Biochemist: What is the target, and where does the binder sit?

Structural biologist: It is the protein component of ribonuclease P from Microbacteriaceae, possibly a single domain of it. The binder, a nanobody, rests against helical surfaces, an adjoining loop and the amino terminus. None of these designs has been made or assayed, so all structures and outcomes are predictions.

Biochemist: Here are the sequences, numbered consecutively along each chain, with no antibody numbering scheme.

Target: MLDRAHRLALPTDFRRIIRRGTKQTSSLVVAYAAPSDRGLSRFGMVTSKAVGNAPTRNRVRRQLRAIAWEVKDNYSADFVIRALPAAAQSSWEELHTDVLRAIRTLGEQLQ

Starting nanobody: QVQLQESGGGLVQAGGSLRLSCAASGSIAGINTVGWYRQAPGKEREFVAAINKGDSTDYADSVKGRFTISRDNAKNTVYLQMNSLKPEDTAVYYCAVLGFGRSVKRYWGQGTQVTVSS

The two are predicted to dock like this:
Amino acid sequence: MLDRAHRLALPTDFRRIIRRGTKQTSSLVVAYAAPSDRGLSRFGMVTSKAVGNAPTRNRVRRQLRAIAWEVKDNYSADFVIRALPAAAQSSWEELHTDVLRAIRTLGEQLQ
Amino acid sequence: QVQLQESGGGLVQAGGSLRLSCAASGSIAGINTVGWYRQAPGKEREFVAAINKGDSTDYADSVKGRFTISRDNAKNTVYLQMNSLKPEDTAVYYCAVLGFGRSVKRYWGQGTQVTVSS
């Protein structure tokens, strides 16, 4: 599970990364990244009501955190991953591949 | 580009131990997170354990405290130590590697059978 040191918590961090970071968009997610001031990567997951009801949003958020855990040590950047409504309807395999490609693209751009 | 070979499966009595090995060949730079999955007859494949590039580990609740994943970088091998085995652990165990280089892809081994008798 993605530990607390690798999670974004402050609304100001979310706003900074979304407003000033670089962006990658797919059919399943919108991903943002900005350089980290902590020497390690942090991840924030956004699931709006458009994604579904509370159980559905919680499931998608858990999926995104599990994906981030796999690559949390590959970069030193802050990421925000916003789930689009299609993410709730996607297979695990589709979501997994899509999110990891977005993270790789953004992370490589910041190196 | 990555080739995976599992070994160490077999027949064991309940309460016993086995150590599975997953040896990876090919480009080490493309190897990221290594995980173990298992599939019992008539069931979906399920997550067991993983170790990421930074040596962080994660476990399914059903195996936490009994199974330990580890890695030996000199041998490009990942291990799953399985202690206190139960009949419910009977399955084919698969090693899987996240390729995270030029392409993003999960590669699977052929699997090794673990059978736990009561």

We begin with Ser103Thr and Arg106Ile in the binder's CDR3. What happens?

Structural biologist: Ser103 grazes target Arg104, while Arg106 forms a salt bridge with target Glu70 and a hydrogen bond to His96. The variant badly underperforms the start in silico and cannot be placed reliably, so the start remains the incumbent, our best design so far. Losing those polar contacts may contribute, but that does not establish a need for arginine.

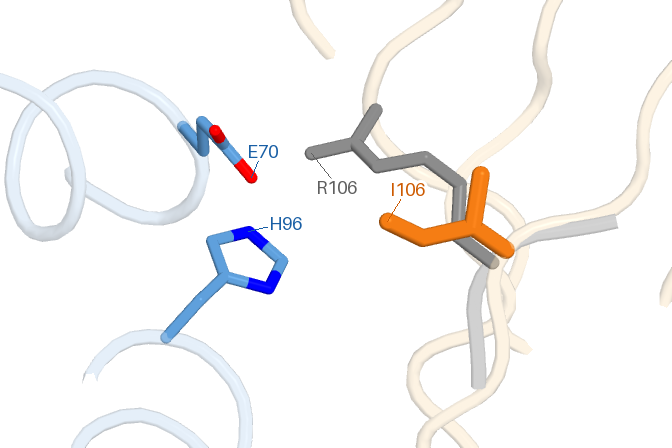
Arg106Ile is shown near target Glu70 and His96, with the old side chain gray, the new one orange and target residues blue. Only one of the repeated predictions is pictured each time, with dashes for its possible hydrogen bonds; only those that persist from model to model count as bonds in the text.

Biochemist: What about Ala50Tyr and Thr57Leu in CDR2?

Structural biologist: Ala50 rests on target Trp69, which Thr57 only brushes. Predicted binding is greatly reduced, and no dependable pose emerges. Tyrosine may be too bulky for a spot where alanine's methyl group already meets the tryptophan.

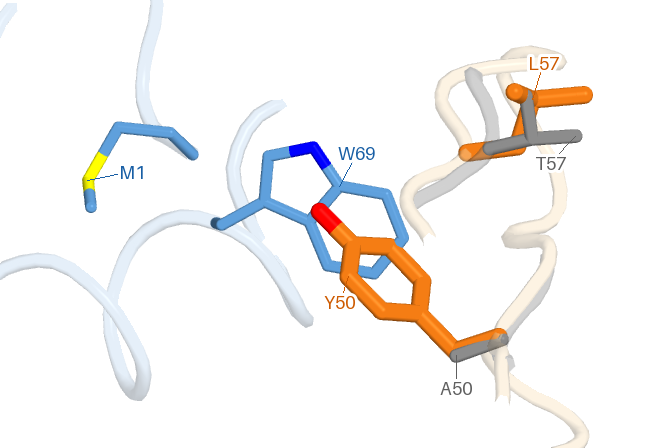
Ala50Tyr and Thr57Leu are laid onto the earlier pose beside target Met1 and Trp69.

Biochemist: How do Gly54Asp and Gly101Tyr fare?

Structural biologist: Gly54 in CDR2 skims target Asp73, and the backbone of Gly101 in CDR3 hydrogen-bonds to target Arg104. This design is far less likely to bind, by the model, and its placement is uncertain. The new aspartate could repel Asp73, or tyrosine could disturb a loop shape that glycine allows.

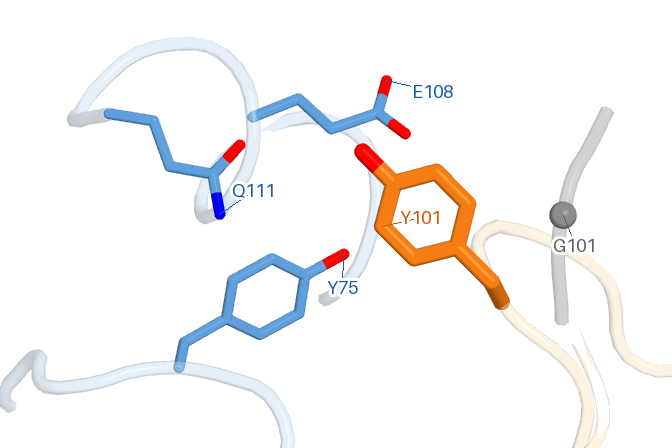
Gly101Tyr is overlaid on the earlier pose with target Tyr75, Glu108 and Gln111.

Biochemist: And Leu98Phe with Phe100Leu, both in CDR3?

Structural biologist: Leu98 lies against target Glu70 and Leu100. Binder Phe100 nestles in a patch formed by target Val71, Asn74, Tyr75, Leu100 and Arg104. The exchange is far inferior by the score and yields no trustworthy complex. Since composition is unchanged, the shape at each position probably matters more than overall hydrophobicity.

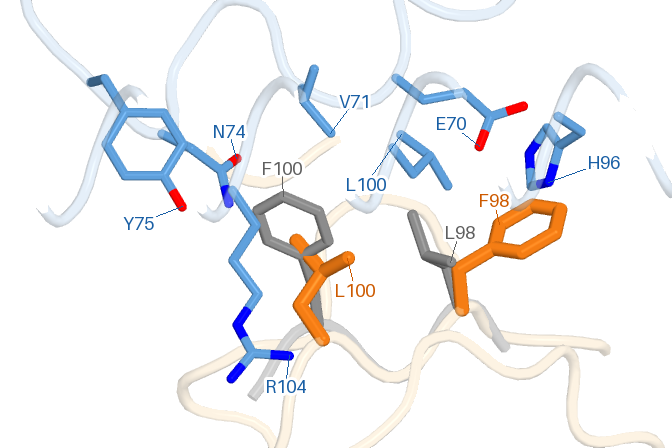
Leu98Phe and Phe100Leu appear with target Glu70, Val71, Asn74, Tyr75, His96, Leu100 and Arg104.

Biochemist: The next round pairs Asp58Ala with Arg102Lys. What do those residues touch?

Structural biologist: Asp58 in CDR2 hydrogen-bonds to the backbone of target Met1 and leans on Trp69. The backbone of Arg102 in CDR3 bonds to target Arg104. Predicted binding is improved, and this becomes the incumbent. Ala58 packs against both Met1 and Trp69, while Lys102 keeps the backbone bond. Alanine may suit those nonpolar neighbours because burying a carboxylate is costly, though either swap could be responsible.

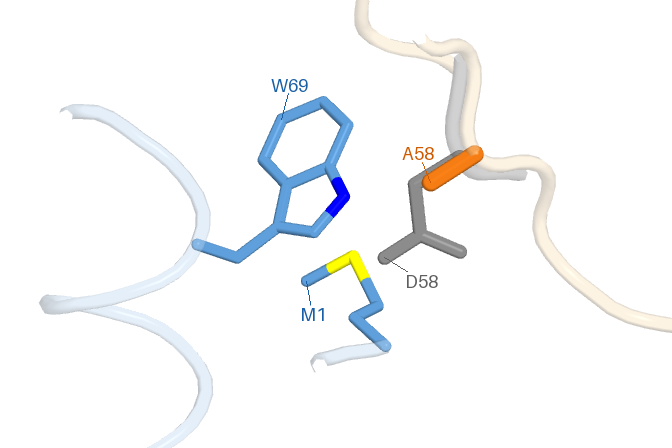
Asp58Ala is shown beside target Met1 and Trp69.

Biochemist: On that background, what do Val104Ile and Arg106Asn do?

Structural biologist: Binder Val104 in CDR3 contacts target Leu100, Arg101 and Arg104, and Arg106 still engages Glu70 and His96. The pair is predicted to diminish binding sharply, leaving no credible pose. Isoleucine might crowd the helix, or asparagine might suit its surroundings poorly.

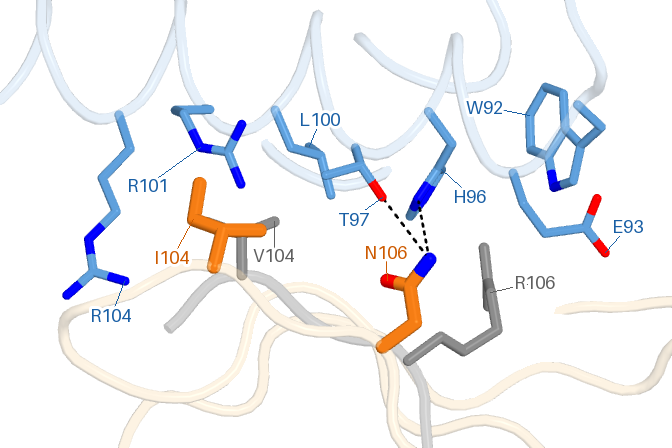
Val104Ile and Arg106Asn appear with target residues including His96, Leu100, Arg101 and Arg104.

Biochemist: What comes of Gly54Lys and Gly99Leu?

Structural biologist: Gly54 is just within reach of target Asp73, and Gly99 in CDR3 has no persistent partner. The variant outperforms the incumbent in silico and replaces it. Lys54 settles against Asp73, while Leu99 still makes no lasting target contact. Binder Asn32 picks up a hydrogen bond to the Glu70 backbone, but Asn52 loses its bond to the Trp69 backbone and Ser56 its packing on Trp69. A positive charge near aspartate plausibly helps, though replacing glycine could also stiffen CDR3.

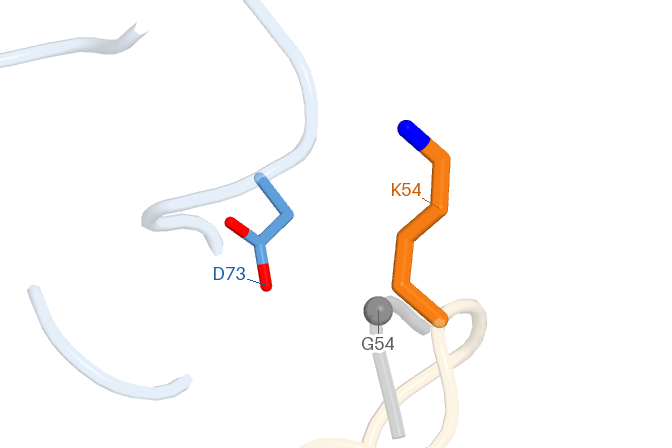
Gly54Lys is shown next to target Asp73.

Biochemist: How about Ser56Val and Phe100Trp?

Structural biologist: Ser56 in CDR2 hydrogen-bonds to target Lys72, and Phe100 occupies its patch. The result is far inferior by the score. Val56 merely brushes Trp69 and Lys72, while Trp100 keeps the patch contacts and adds a hydrogen bond to Tyr75. Binder Thr33 stops packing against target Glu70, as does binder Val104 against Arg101. The missing hydroxyl may matter, or the larger ring may shift its neighbours.

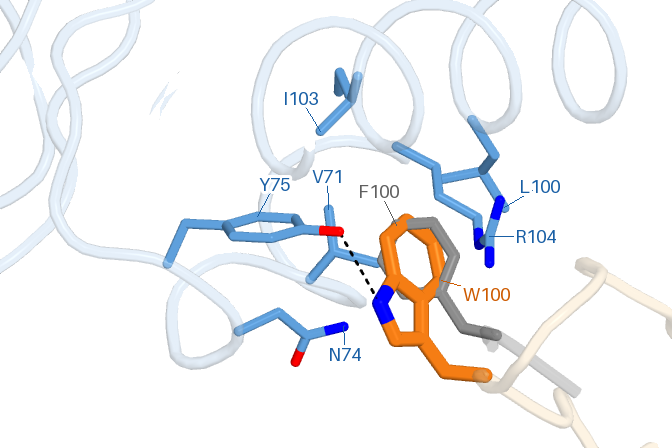
Phe100Trp appears among target Val71, Asn74, Tyr75, Leu100, Ile103 and Arg104.

Biochemist: Now Ser103Thr returns, with Arg106Val. What is the prediction?

Structural biologist: Here Ser103 has no stable target contact, while Arg106 forms salt bridges with target Glu70 and Glu93 and both bonds to and leans on His96. The variant is more likely to bind, by the model, and both swaps carry forward. Thr103 only grazes target Arg104, and Val106 only His96, so the contacts do not explain the gain. The salt bridges seem dispensable here. The similar isoleucine pair fares poorly in the first round, but both side chain and background differ.

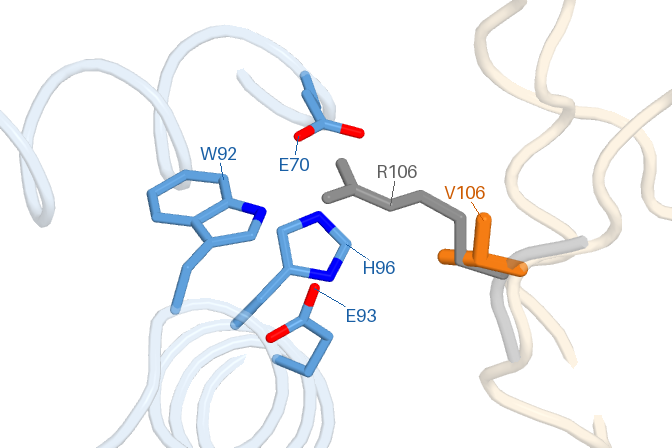
Arg106Val is shown with target Glu70, Trp92, Glu93 and His96.

Biochemist: What follows from Ile51Asn and Ser56Asn in CDR2?

Structural biologist: Ile51 skims target Trp69, and Ser56 bonds to Lys72. Predicted binding is greatly reduced. Asn51 still skims Trp69, but Asn56 bonds to Asp73 instead. Binder framework residues Tyr37 and Arg45 reach target Trp92, and Tyr37 bonds to Glu70, which Leu98 no longer packs against. This suggests an unfavourable shift of the nanobody, perhaps because a polar residue at 51 unsettles its fold.

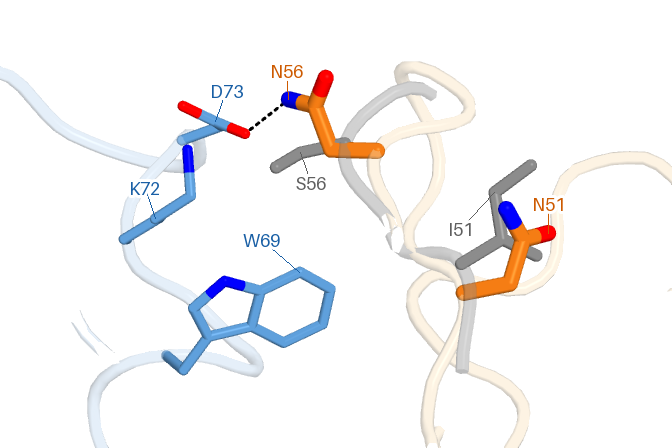
Ile51Asn and Ser56Asn appear beside target Trp69, Lys72 and Asp73.

Biochemist: And Phe100Asn with Val106His?

Structural biologist: Phe100 spans the target patch around Val71, and Val106 lightly touches His96. The design is much less likely to bind, by the model, with no reliable placement. Small, polar asparagine probably cannot replace the ring's packing, although histidine may share the blame.

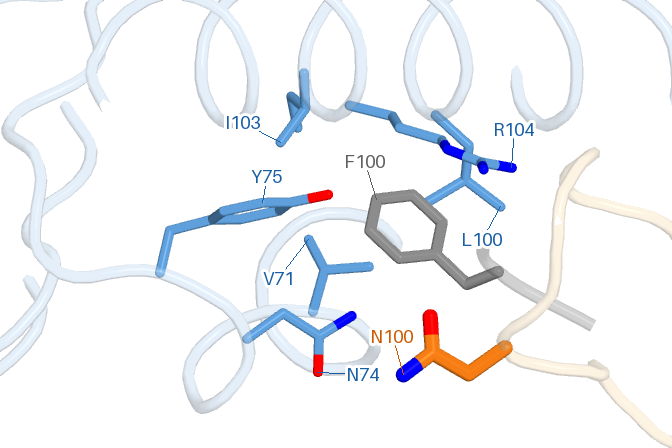
Phe100Asn is shown among target Val71, Asn74, Tyr75, Leu100, Ile103 and Arg104.

Biochemist: What if Phe100Leu comes with Thr57Tyr?

Structural biologist: Phe100 covers that same patch, and Thr57 brushes target Trp69. The pair heavily underperforms in silico. Tyr57 still only brushes Trp69, and the new leucine retains just Val71 and Asn74. Binder Tyr37 gains contacts with target Glu70 and Trp92, and Arg45 a salt bridge with Glu93, while Leu98 loses Glu70. Leucine seems too short to span the patch.

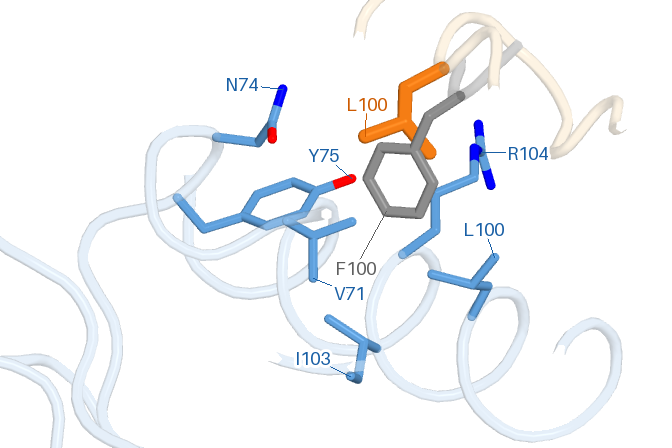
Phe100Leu appears with target Val71, Asn74, Tyr75, Leu100, Ile103 and Arg104.

Biochemist: How does the round with Asn32His and Phe100Tyr go?

Structural biologist: Asn32 in CDR1 hydrogen-bonds to the target's Glu70 backbone and to Asn74, part of Phe100's patch. The variant is far inferior by the score. His32 keeps those bonds and adds packing on Val71 and Asn74. Tyr100 holds the patch and bonds to the backbone of target Leu100 and Arg104. Binder Tyr37 and Trp108 reach target Trp92 and Glu93 respectively, while Leu98 again loses Glu70. The contacts offer no clear explanation, though burying a hydroxyl could cost more than its bonds repay.

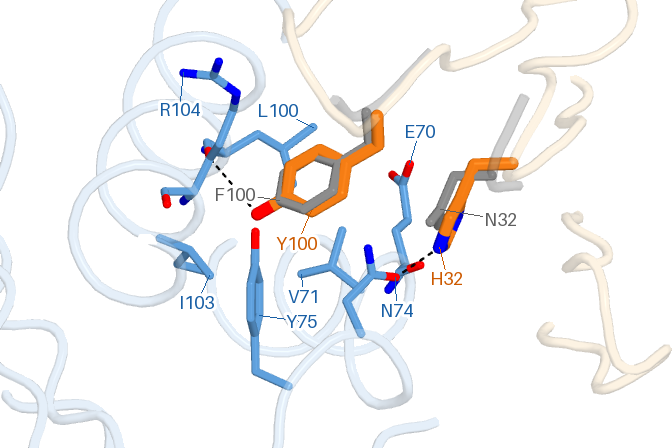
Asn32His and Phe100Tyr are shown with target residues including Glu70, Val71, Asn74, Leu100 and Arg104.

Biochemist: And Phe100Tyr alongside Ser56Gly?

Structural biologist: Ser56 supplies the bond to target Lys72, and Phe100 the packing around Val71. These swaps are predicted to diminish binding greatly. Gly56 loses that bond and only grazes Trp69, while Tyr100 repeats its contacts from the previous round. Tyrosine is the common suspect, but it never appears alone.

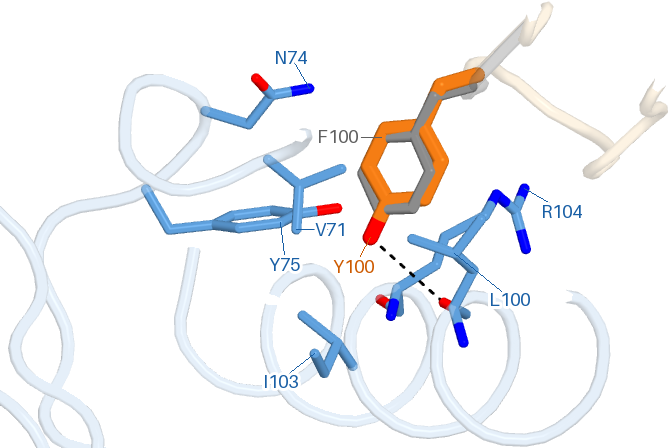
Phe100Tyr appears among target Val71, Asn74, Tyr75, Leu100, Ile103 and Arg104.

Biochemist: What about Thr33Lys and Ser56Lys?

Structural biologist: Thr33 in CDR1 lies against target Glu70 and bonds to its backbone, and Ser56 bonds to Lys72. Predicted binding is severely reduced, and the pose is unresolved. Despite its complementary charge, lysine may be too long for threonine's close fit with Glu70, and Lys56 could repel Lys72.

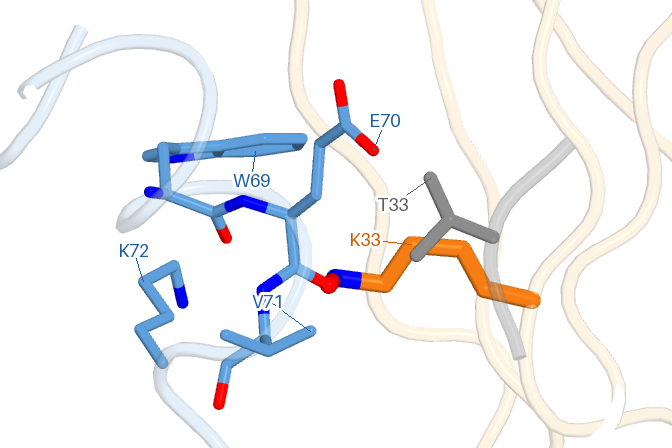
Thr33Lys is shown near target Trp69, Glu70, Val71 and Lys72.

Biochemist: How do Phe100Ile and Gly101Asp compare?

Structural biologist: Phe100 fills its patch while the Gly101 backbone bonds to target Arg104. The variant underperforms the incumbent in silico by a wide margin. Asp101 preserves the backbone bond, but Ile100 reaches only Val71 and Arg104. Lost ring packing is a likely cause, possibly with strain from replacing glycine.

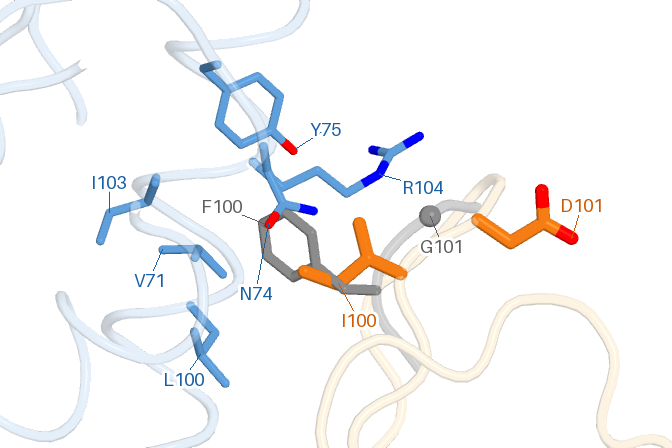
Phe100Ile and Gly101Asp appear with target Val71, Asn74, Tyr75, Leu100, Ile103 and Arg104.

Biochemist: Which design is best overall?

Structural biologist: The one carrying Gly54Lys, Asp58Ala, Gly99Leu, Arg102Lys, Ser103Thr and Arg106Val. It is far superior to the start by the score, and its interface is predicted with confidence.

Final nanobody: QVQLQESGGGLVQAGGSLRLSCAASGSIAGINTVGWYRQAPGKEREFVAAINKKDSTAYADSVKGRFTISRDNAKNTVYLQMNSLKPEDTAVYYCAVLLFGKTVKVYWGQGTQVTVSS

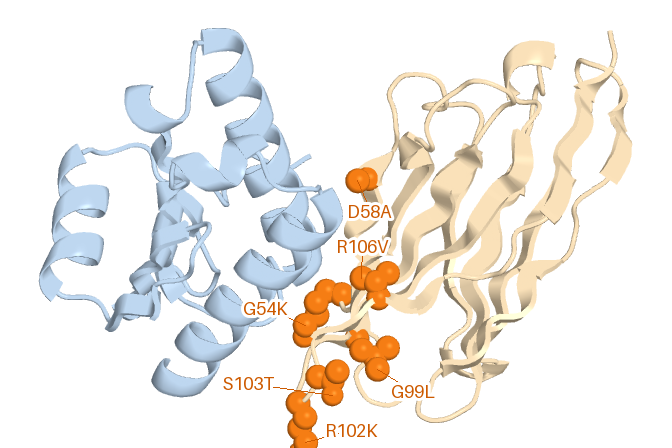
The whole final complex shows the target in pale blue and the binder in pale orange, with side chains that differ from the start as orange spheres.

Biochemist: So what does this target want from a binder?

Structural biologist: The predictions favor phenylalanine at binder position 100, spanning target Val71, Asn74, Tyr75, Leu100 and Arg104, flanked by nonpolar Leu98 and Val104. The backbone at binder positions 101 and 102 holds target Arg104. Compact polar side chains at 32, 33, 52 and 56 supply hydrogen bonds along the target stretch from Glu70 to Asn74, and alanines at 50 and 58 fit against Trp69. Lysine at 54 appears to suit Asp73, and valine can serve at 106 without a salt bridge.

They disfavor replacing Phe100, even with another aromatic, replacing Ser56 or Gly101, and adding bulk at 33 or 50. Extra contacts alone are no sign of better predicted binding. Because every swap comes paired with another, each preference for a single position remains an inference.